User: The target is large ribosomal subunit protein uL29 from Candidatus Bathyarchaeota.

Target sequence: MPILRLKDIRGMSTEERAKKVSDLRTELARLKTMVRAGGAVENPARIRDLRKTIAQLLTIENEDKLGIRKTEEKPAKKSGKKEKKTK

Starting minibinder: SDAAVEENVRAVTEYAADALPDDYEDLRRNHRTLGLAIRQVKSPRLRRRNEREFRKIARIIERLARAQ

Predicted complex (target, then binder):
Amino acid sequence: MPILRLKDIRGMSTEERAKKVSDLRTELARLKTMVRAGGAVENPARIRDLRKTIAQLLTIENEDKLGIRKTEEKPAKKSGKKEKKTK
Amino acid sequence: SDAAVEENVRAVTEYAADALPDDYEDLRRNHRTLGLAIRQVKSPRLRRRNEREFRKIARIIERLARAQ
């Protein structure tokens, strides 16, 4: 089960993304501590999925902040649908 | 901001370090955005460090491409 889908991340606000990153980093730290203390391999897929999701959250946030998709095509009412062009 | 780009670079680097063949497409997507973000960094020192990490991730992606 994926932690978050790309479309879900794109729908989050900057504050929601920051909160999620913080939560995921806390979980990642907990898992890493358990590996050190117990020596047993925690679910490696979980650690990888956490790192993947953190990376995606930050990548999408940087796309928005740097204006990579702010070239007026995408944010030009496309997000709001303008309701006059699509339908 | 330069700091936000640096954090993003680190996060993608950590993701790449454990990436498996199934991560290939997602990692490529992250890496492409990283390349654009690094170009926006104002500090020449940070830009150079970020370009180093960018190339490291690119090598990992090339390895995953061969595993497809």
């Amino acid at each position: 089960m994926p932690i978050l889908r790309l479309k879900d991340i794109r729908g989050m606000s900057t504050e929601e993304r920051a909160k999620k990153v913080s939560d995921l980093r806390t979980e990642l730290a907990r898992l890493k501590t358990m590996v050190r203390a117990g020596g047993a391999v925690e679910n490696p897929a979980r650690i990888r999925d956490l790192r993947k999701t953190i990376a995606q959250l930050l990548t999408i946030e940087n796309e928005d902040k740097l204006g990579i998709r702010k070239t007026e095509e995408k944010p030009a009412k496309k997000s709001g649908k303008k309701e006059k062009k699509t339908k | 901001s330069d700091a936000a780009v640096e954090e993003n670079v680190r996060a993608v680097t950590e993701y790449a370090a454990d990436a498996l063949p199934d991560d290939y497409e997602d990692l490529r997507r992250n890496h492409r955005t990283l390349g654009l973000a690094i170009r926006q960094v104002k500090s020449p020192r940070l830009r150079r460090r970020n370009e180093r990490e960018f190339r490291k991730i690119a090598r990992i992606i090339e390895r995953l491409a061969r595993a497809q």

Model: Every structure and binding outcome here is a prediction, with no experimental measurement behind it.

User: Binder Ala11 rests against target Ala55. True or false: A11I would cost some binding.

Model: True, predicted binding drops. Isoleucine reaches target Ile54, Ala55 and Leu58, but binder Asn8 loses its hydrogen bond to target Asn62. The added bulk may disturb how the helices fit.

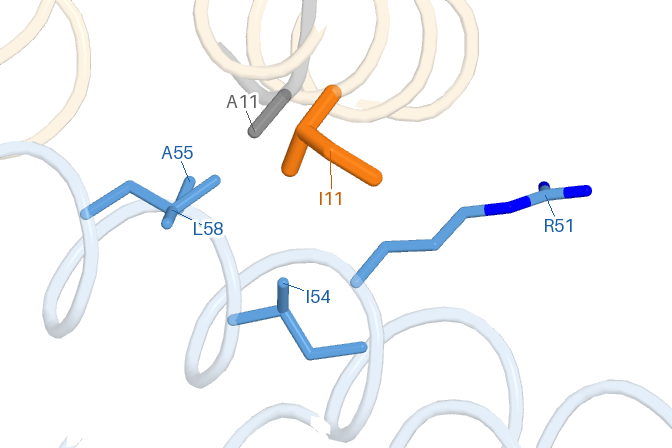
A11I, with the old side chain gray, the new one orange, and target Arg51, Ile54, Ala55 and Leu58 blue. Dashes in these pictures mark polar contacts in a single prediction; some don't hold up in repeat predictions, and the text doesn't count them.

User: Binder Tyr15 lies against target Arg51, Lys52 and Ala55. After Y15E, is binding more or less avid?

Model: Apparently neither, as modelled. Glutamate still touches target Lys52 and Ala55 but leaves Arg51. Its negative charge near these basic residues may offset the lost ring.

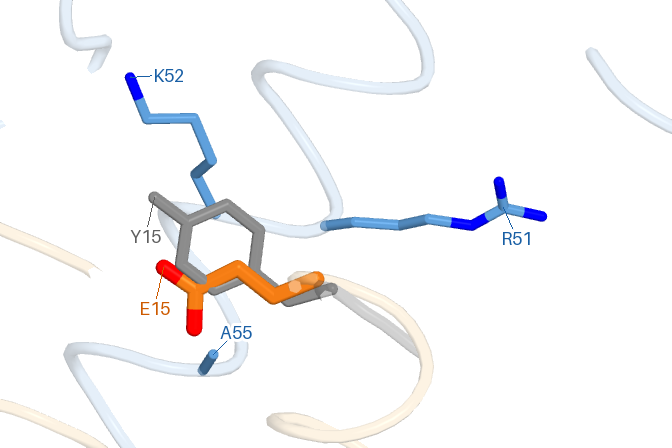
Y15E beside target Arg51, Lys52 and Ala55.

User: Binder Asn30 touches and hydrogen-bonds to target Thr59. If the baseline acquires N30E, which way does binding move?

Model: Sharply downward, the prediction says. This candidate cannot be placed reliably, so its contacts are unknown. Repulsion from target Glu63 is one possible cause.

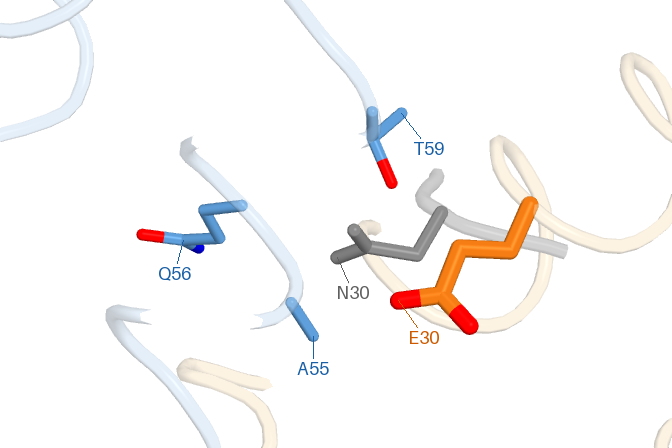
N30E overlaid on the baseline's pose, with target Ala55, Gln56 and Thr59.

User: Binder Gln40 contacts target Leu66. True or false: Q40R would weaken binding.

Model: False; predicted binding is retained. Arginine touches the same leucine, probably because both side chains offer a similar hydrocarbon stretch.

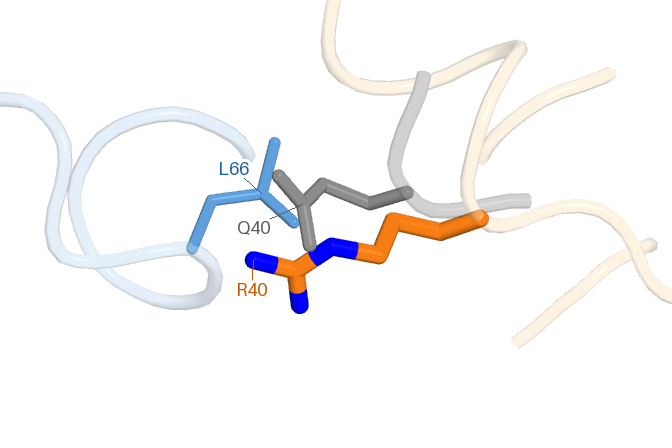
Q40R beside target Leu66.

User: Binder Asn8 touches target Leu58 and Asn62 and hydrogen-bonds to Thr59 and Asn62. Does N8H bind more or less avidly?

Model: More avidly, by prediction, and it becomes the baseline. Histidine keeps those interactions and also presses against target Thr59. Its ring seems to add surface without sacrificing polar bonding.

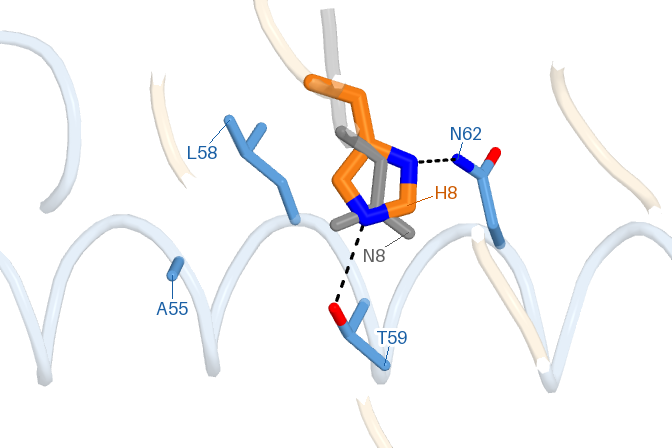
N8H among target Ala55, Leu58, Thr59 and Asn62.

User: Binder Asp18 touches target Arg48 and forms a salt bridge with Arg51. Where would D18V take binding?

Model: Upward, in the model, so this replacement joins N8H in the baseline. Valine nestles against target Arg48, Arg51 and Lys52, whose long hydrocarbon stems may favor a nonpolar partner despite their charged tips. The binder also shifts: its Ala4 reaches target Leu66, while its His8 gains target Glu63 but loses Leu58 and the hydrogen bond to Thr59. The benefit may therefore extend beyond the local contact.

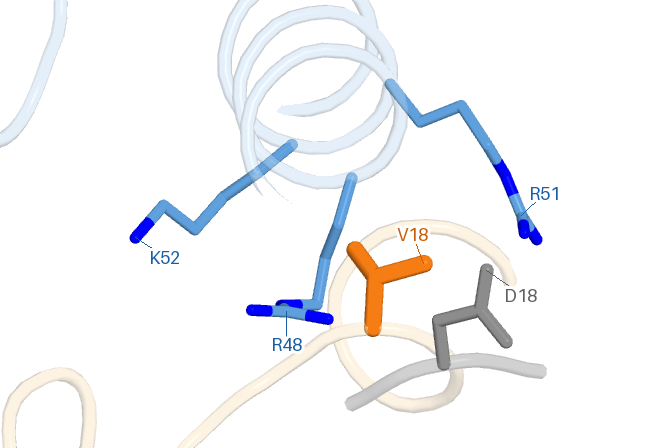
D18V beside target Arg48, Arg51 and Lys52.

User: Binder Asn30 now hydrogen-bonds to target Gln56 and touches Thr59. True or false: N30T would cost binding.

Model: False; computed binding holds. Threonine only grazes target Thr59 and Glu63, but binder Tyr15 picks up a hydrogen bond to target Gln56, which may compensate.

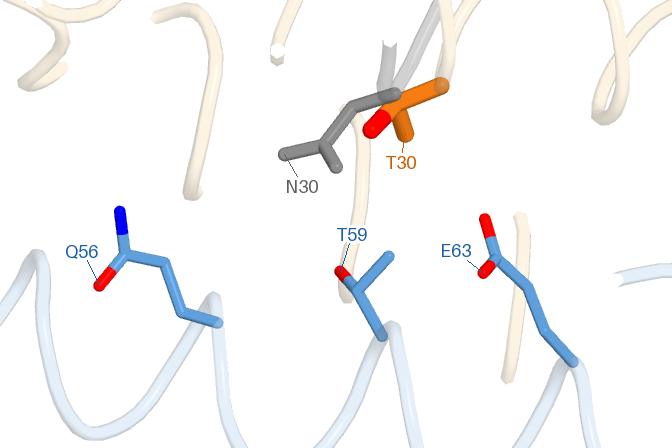
N30T near target Gln56, Thr59 and Glu63.

User: Binder Ala4 meets target Leu66. After A4I, is binding tighter or looser?

Model: Neither, going by the prediction. Isoleucine adds target Lys65, while the binder's second helix loses contacts with target Leu6 and Ile68, perhaps cancelling any gain.

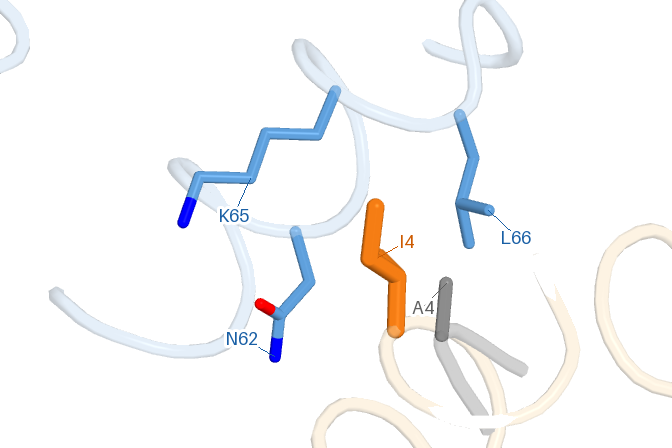
A4I near target Asn62, Lys65 and Leu66.

User: Binder Leu36 leans on target Ile68. Supposing the baseline takes L36I, where does binding go?

Model: Probably nowhere; the prediction stays flat. Isoleucine keeps that contact, suggesting either hydrophobic shape serves.

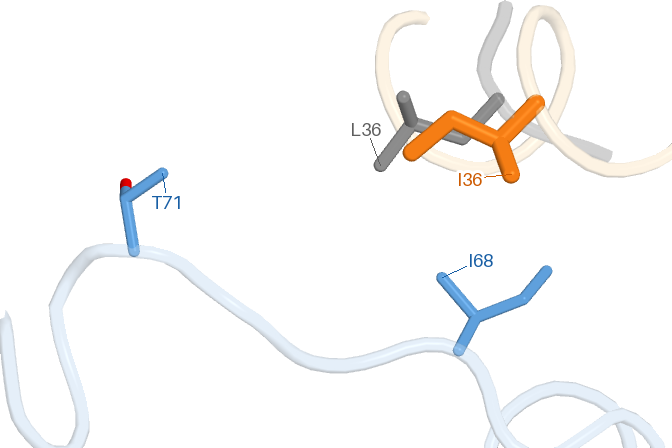
L36I near target Ile68 and Thr71.

User: Binder Leu20, in a loop, touches target Arg48. True or false: L20F would lose some binding.

Model: True, binding is predicted to fall. Phenylalanine reaches target Lys52 as well as Arg48, and polar contacts form elsewhere. However, binder His8 leaves target Glu63, and binder Asn30 loses its bond to target Gln56. Accommodating the ring may unsettle the wider interface.

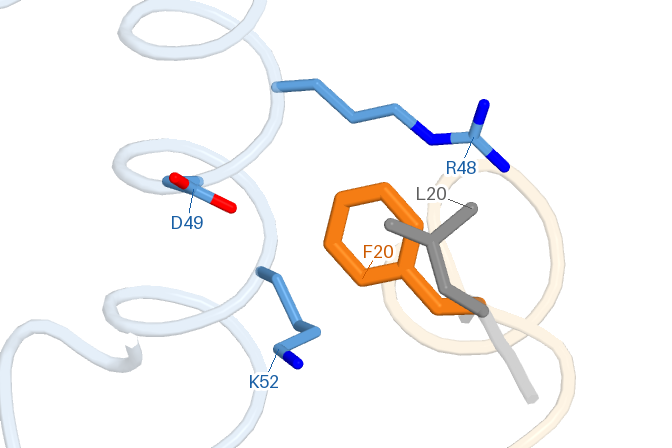
L20F near target Arg48, Asp49 and Lys52.

User: Binder Arg29 forms a salt bridge with target Glu63 but sits near the like-charged target Arg10. Is R29Q more or less avid?

Model: Less avid, the model suggests. Glutamine hydrogen-bonds to target Arg10 but gives up the salt bridge, which apparently matters more than relieving the repulsion.

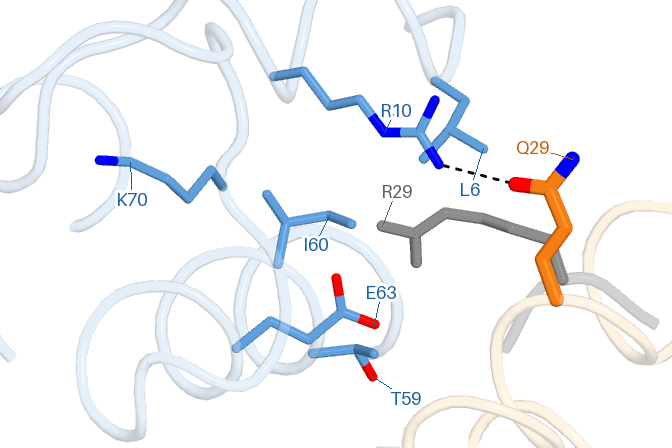
R29Q with target residues including Leu6, Arg10 and Glu63.

User: Binder Val5 just brushes target Leu66. Which direction would V5T send binding?

Model: No movement is expected. Threonine makes the same glancing contact, probably too marginal for its hydroxyl to matter.

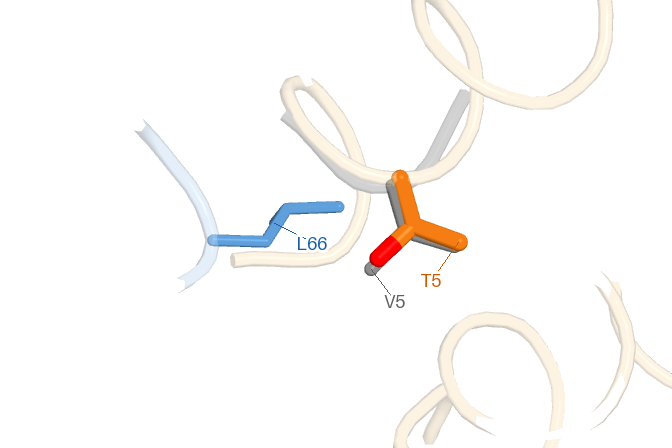
V5T near target Leu66.

User: Back at binder Asn30, which contacts target Gln56 and Thr59, true or false: N30R would reduce binding.

Model: False; modelled binding stays about level. Arginine lies along target Thr59, Ile60 and Glu63, forming salt bridges with Glu63 and Glu72. The binder's Ala4, Glu7 and Ala11 lose contacts, plausibly offsetting those gains.

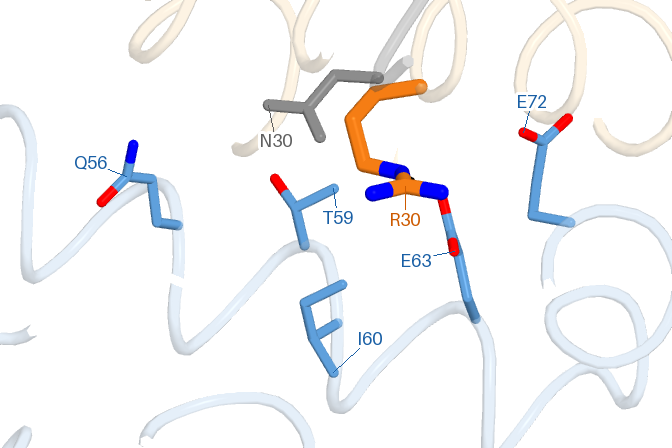
N30R among target Gln56, Thr59, Ile60, Glu63 and Glu72.

User: And if N30Y replaces that asparagine beside target Gln56 and Thr59, is binding more or less avid?

Model: It looks unchanged in the prediction. Tyrosine covers target Ala55, Gln56 and Thr59, and the pose shifts. Binder His8 regains hydrogen bonds to target Thr59 and Asn62 while other first-helix contacts disappear, seemingly an even trade.

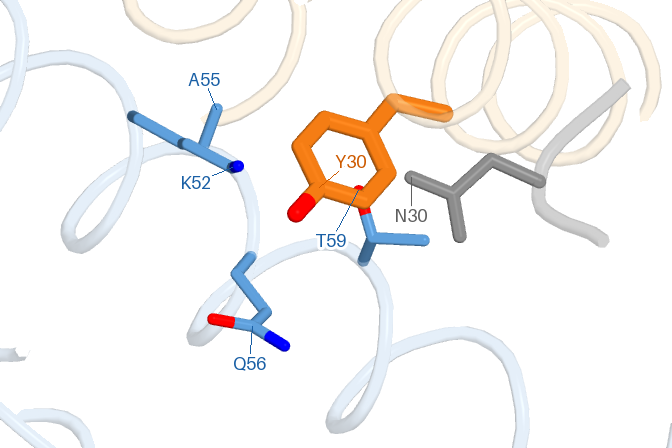
N30Y beside target Lys52, Ala55, Gln56 and Thr59.

User: Binder Leu20 sits against target Arg48. With L20M, which way would binding move?

Model: Most likely nowhere, as computed. Methionine keeps that contact, and its flexible chain may fit more easily than phenylalanine's rigid ring.

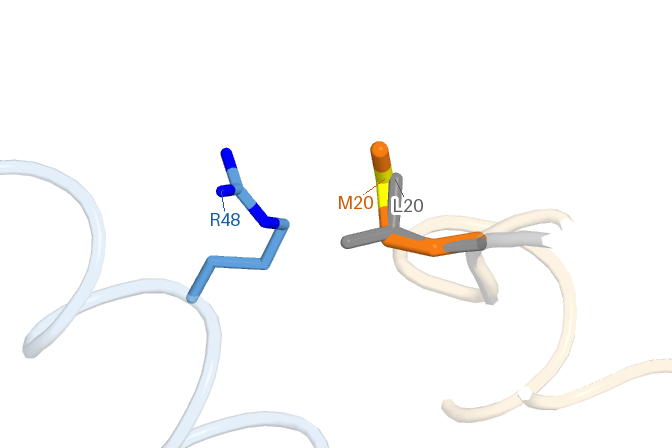
L20M beside target Arg48.

User: Binder Ile61, in the third helix, has no consistent contact with the target. True or false: I61V would cost binding.

Model: False; predicted binding is about the same, although binder Ala4 slips off target Leu66. Valine also stays clear of the target, which likely explains the tolerance.

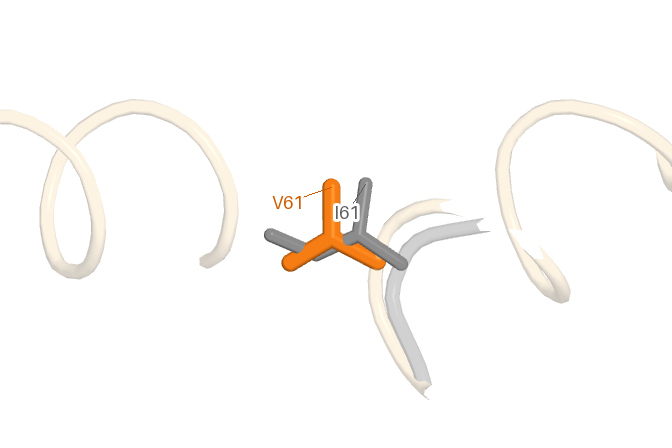
I61V, with the baseline overlaid on the candidate's pose and no target residue close enough to draw.

User: Which design comes out best, and what does this target want?

Model: The best carries N8H+D18V. It is predicted to bind far better than the start, with a confidently modelled interface.

Final sequence: SDAAVEEHVRAVTEYAAVALPDDYEDLRRNHRTLGLAIRQVKSPRLRRRNEREFRKIARIIERLARAQ

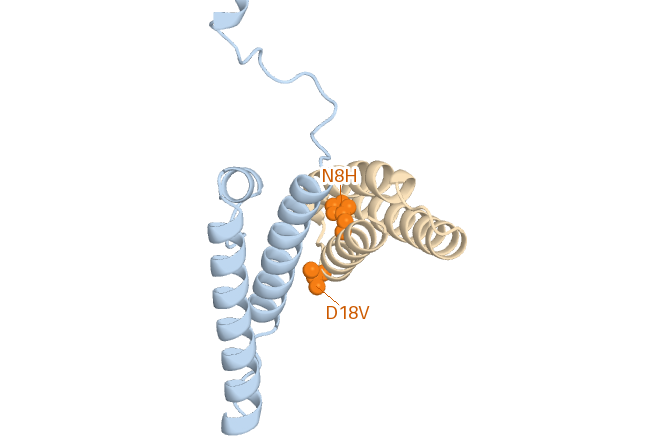
The final complex, with the target pale blue, the binder pale orange and N8H+D18V as orange spheres.

The predictions favor two binder helices lying against the target's helical surface. On the first, they prefer histidine at position 8, a polar ring against target Thr59, Asn62, Glu63 and Leu66, and compact, nonpolar valine at 18, against the stems of target Arg48, Arg51 and Lys52. Between them, small alanine suits position 11. In the binder's loop, position 20 takes leucine or methionine against target Arg48.

On the second helix, the predictions favor keeping binder Arg29 paired with target Glu63. Binder Asp23 and Thr33 also make polar contacts, with target Lys52 and Glu63 respectively, though no replacement tests them. Binder position 30 accepts neutral or positive side chains of varied size, and 36 accepts leucine or isoleucine.

The predictions argue most strongly against glutamate at binder position 30, and also against isoleucine at 11, phenylalanine at 20 and glutamine at 29. Extra local contact is not enough for better predicted binding, since it often comes with losses elsewhere along the interface.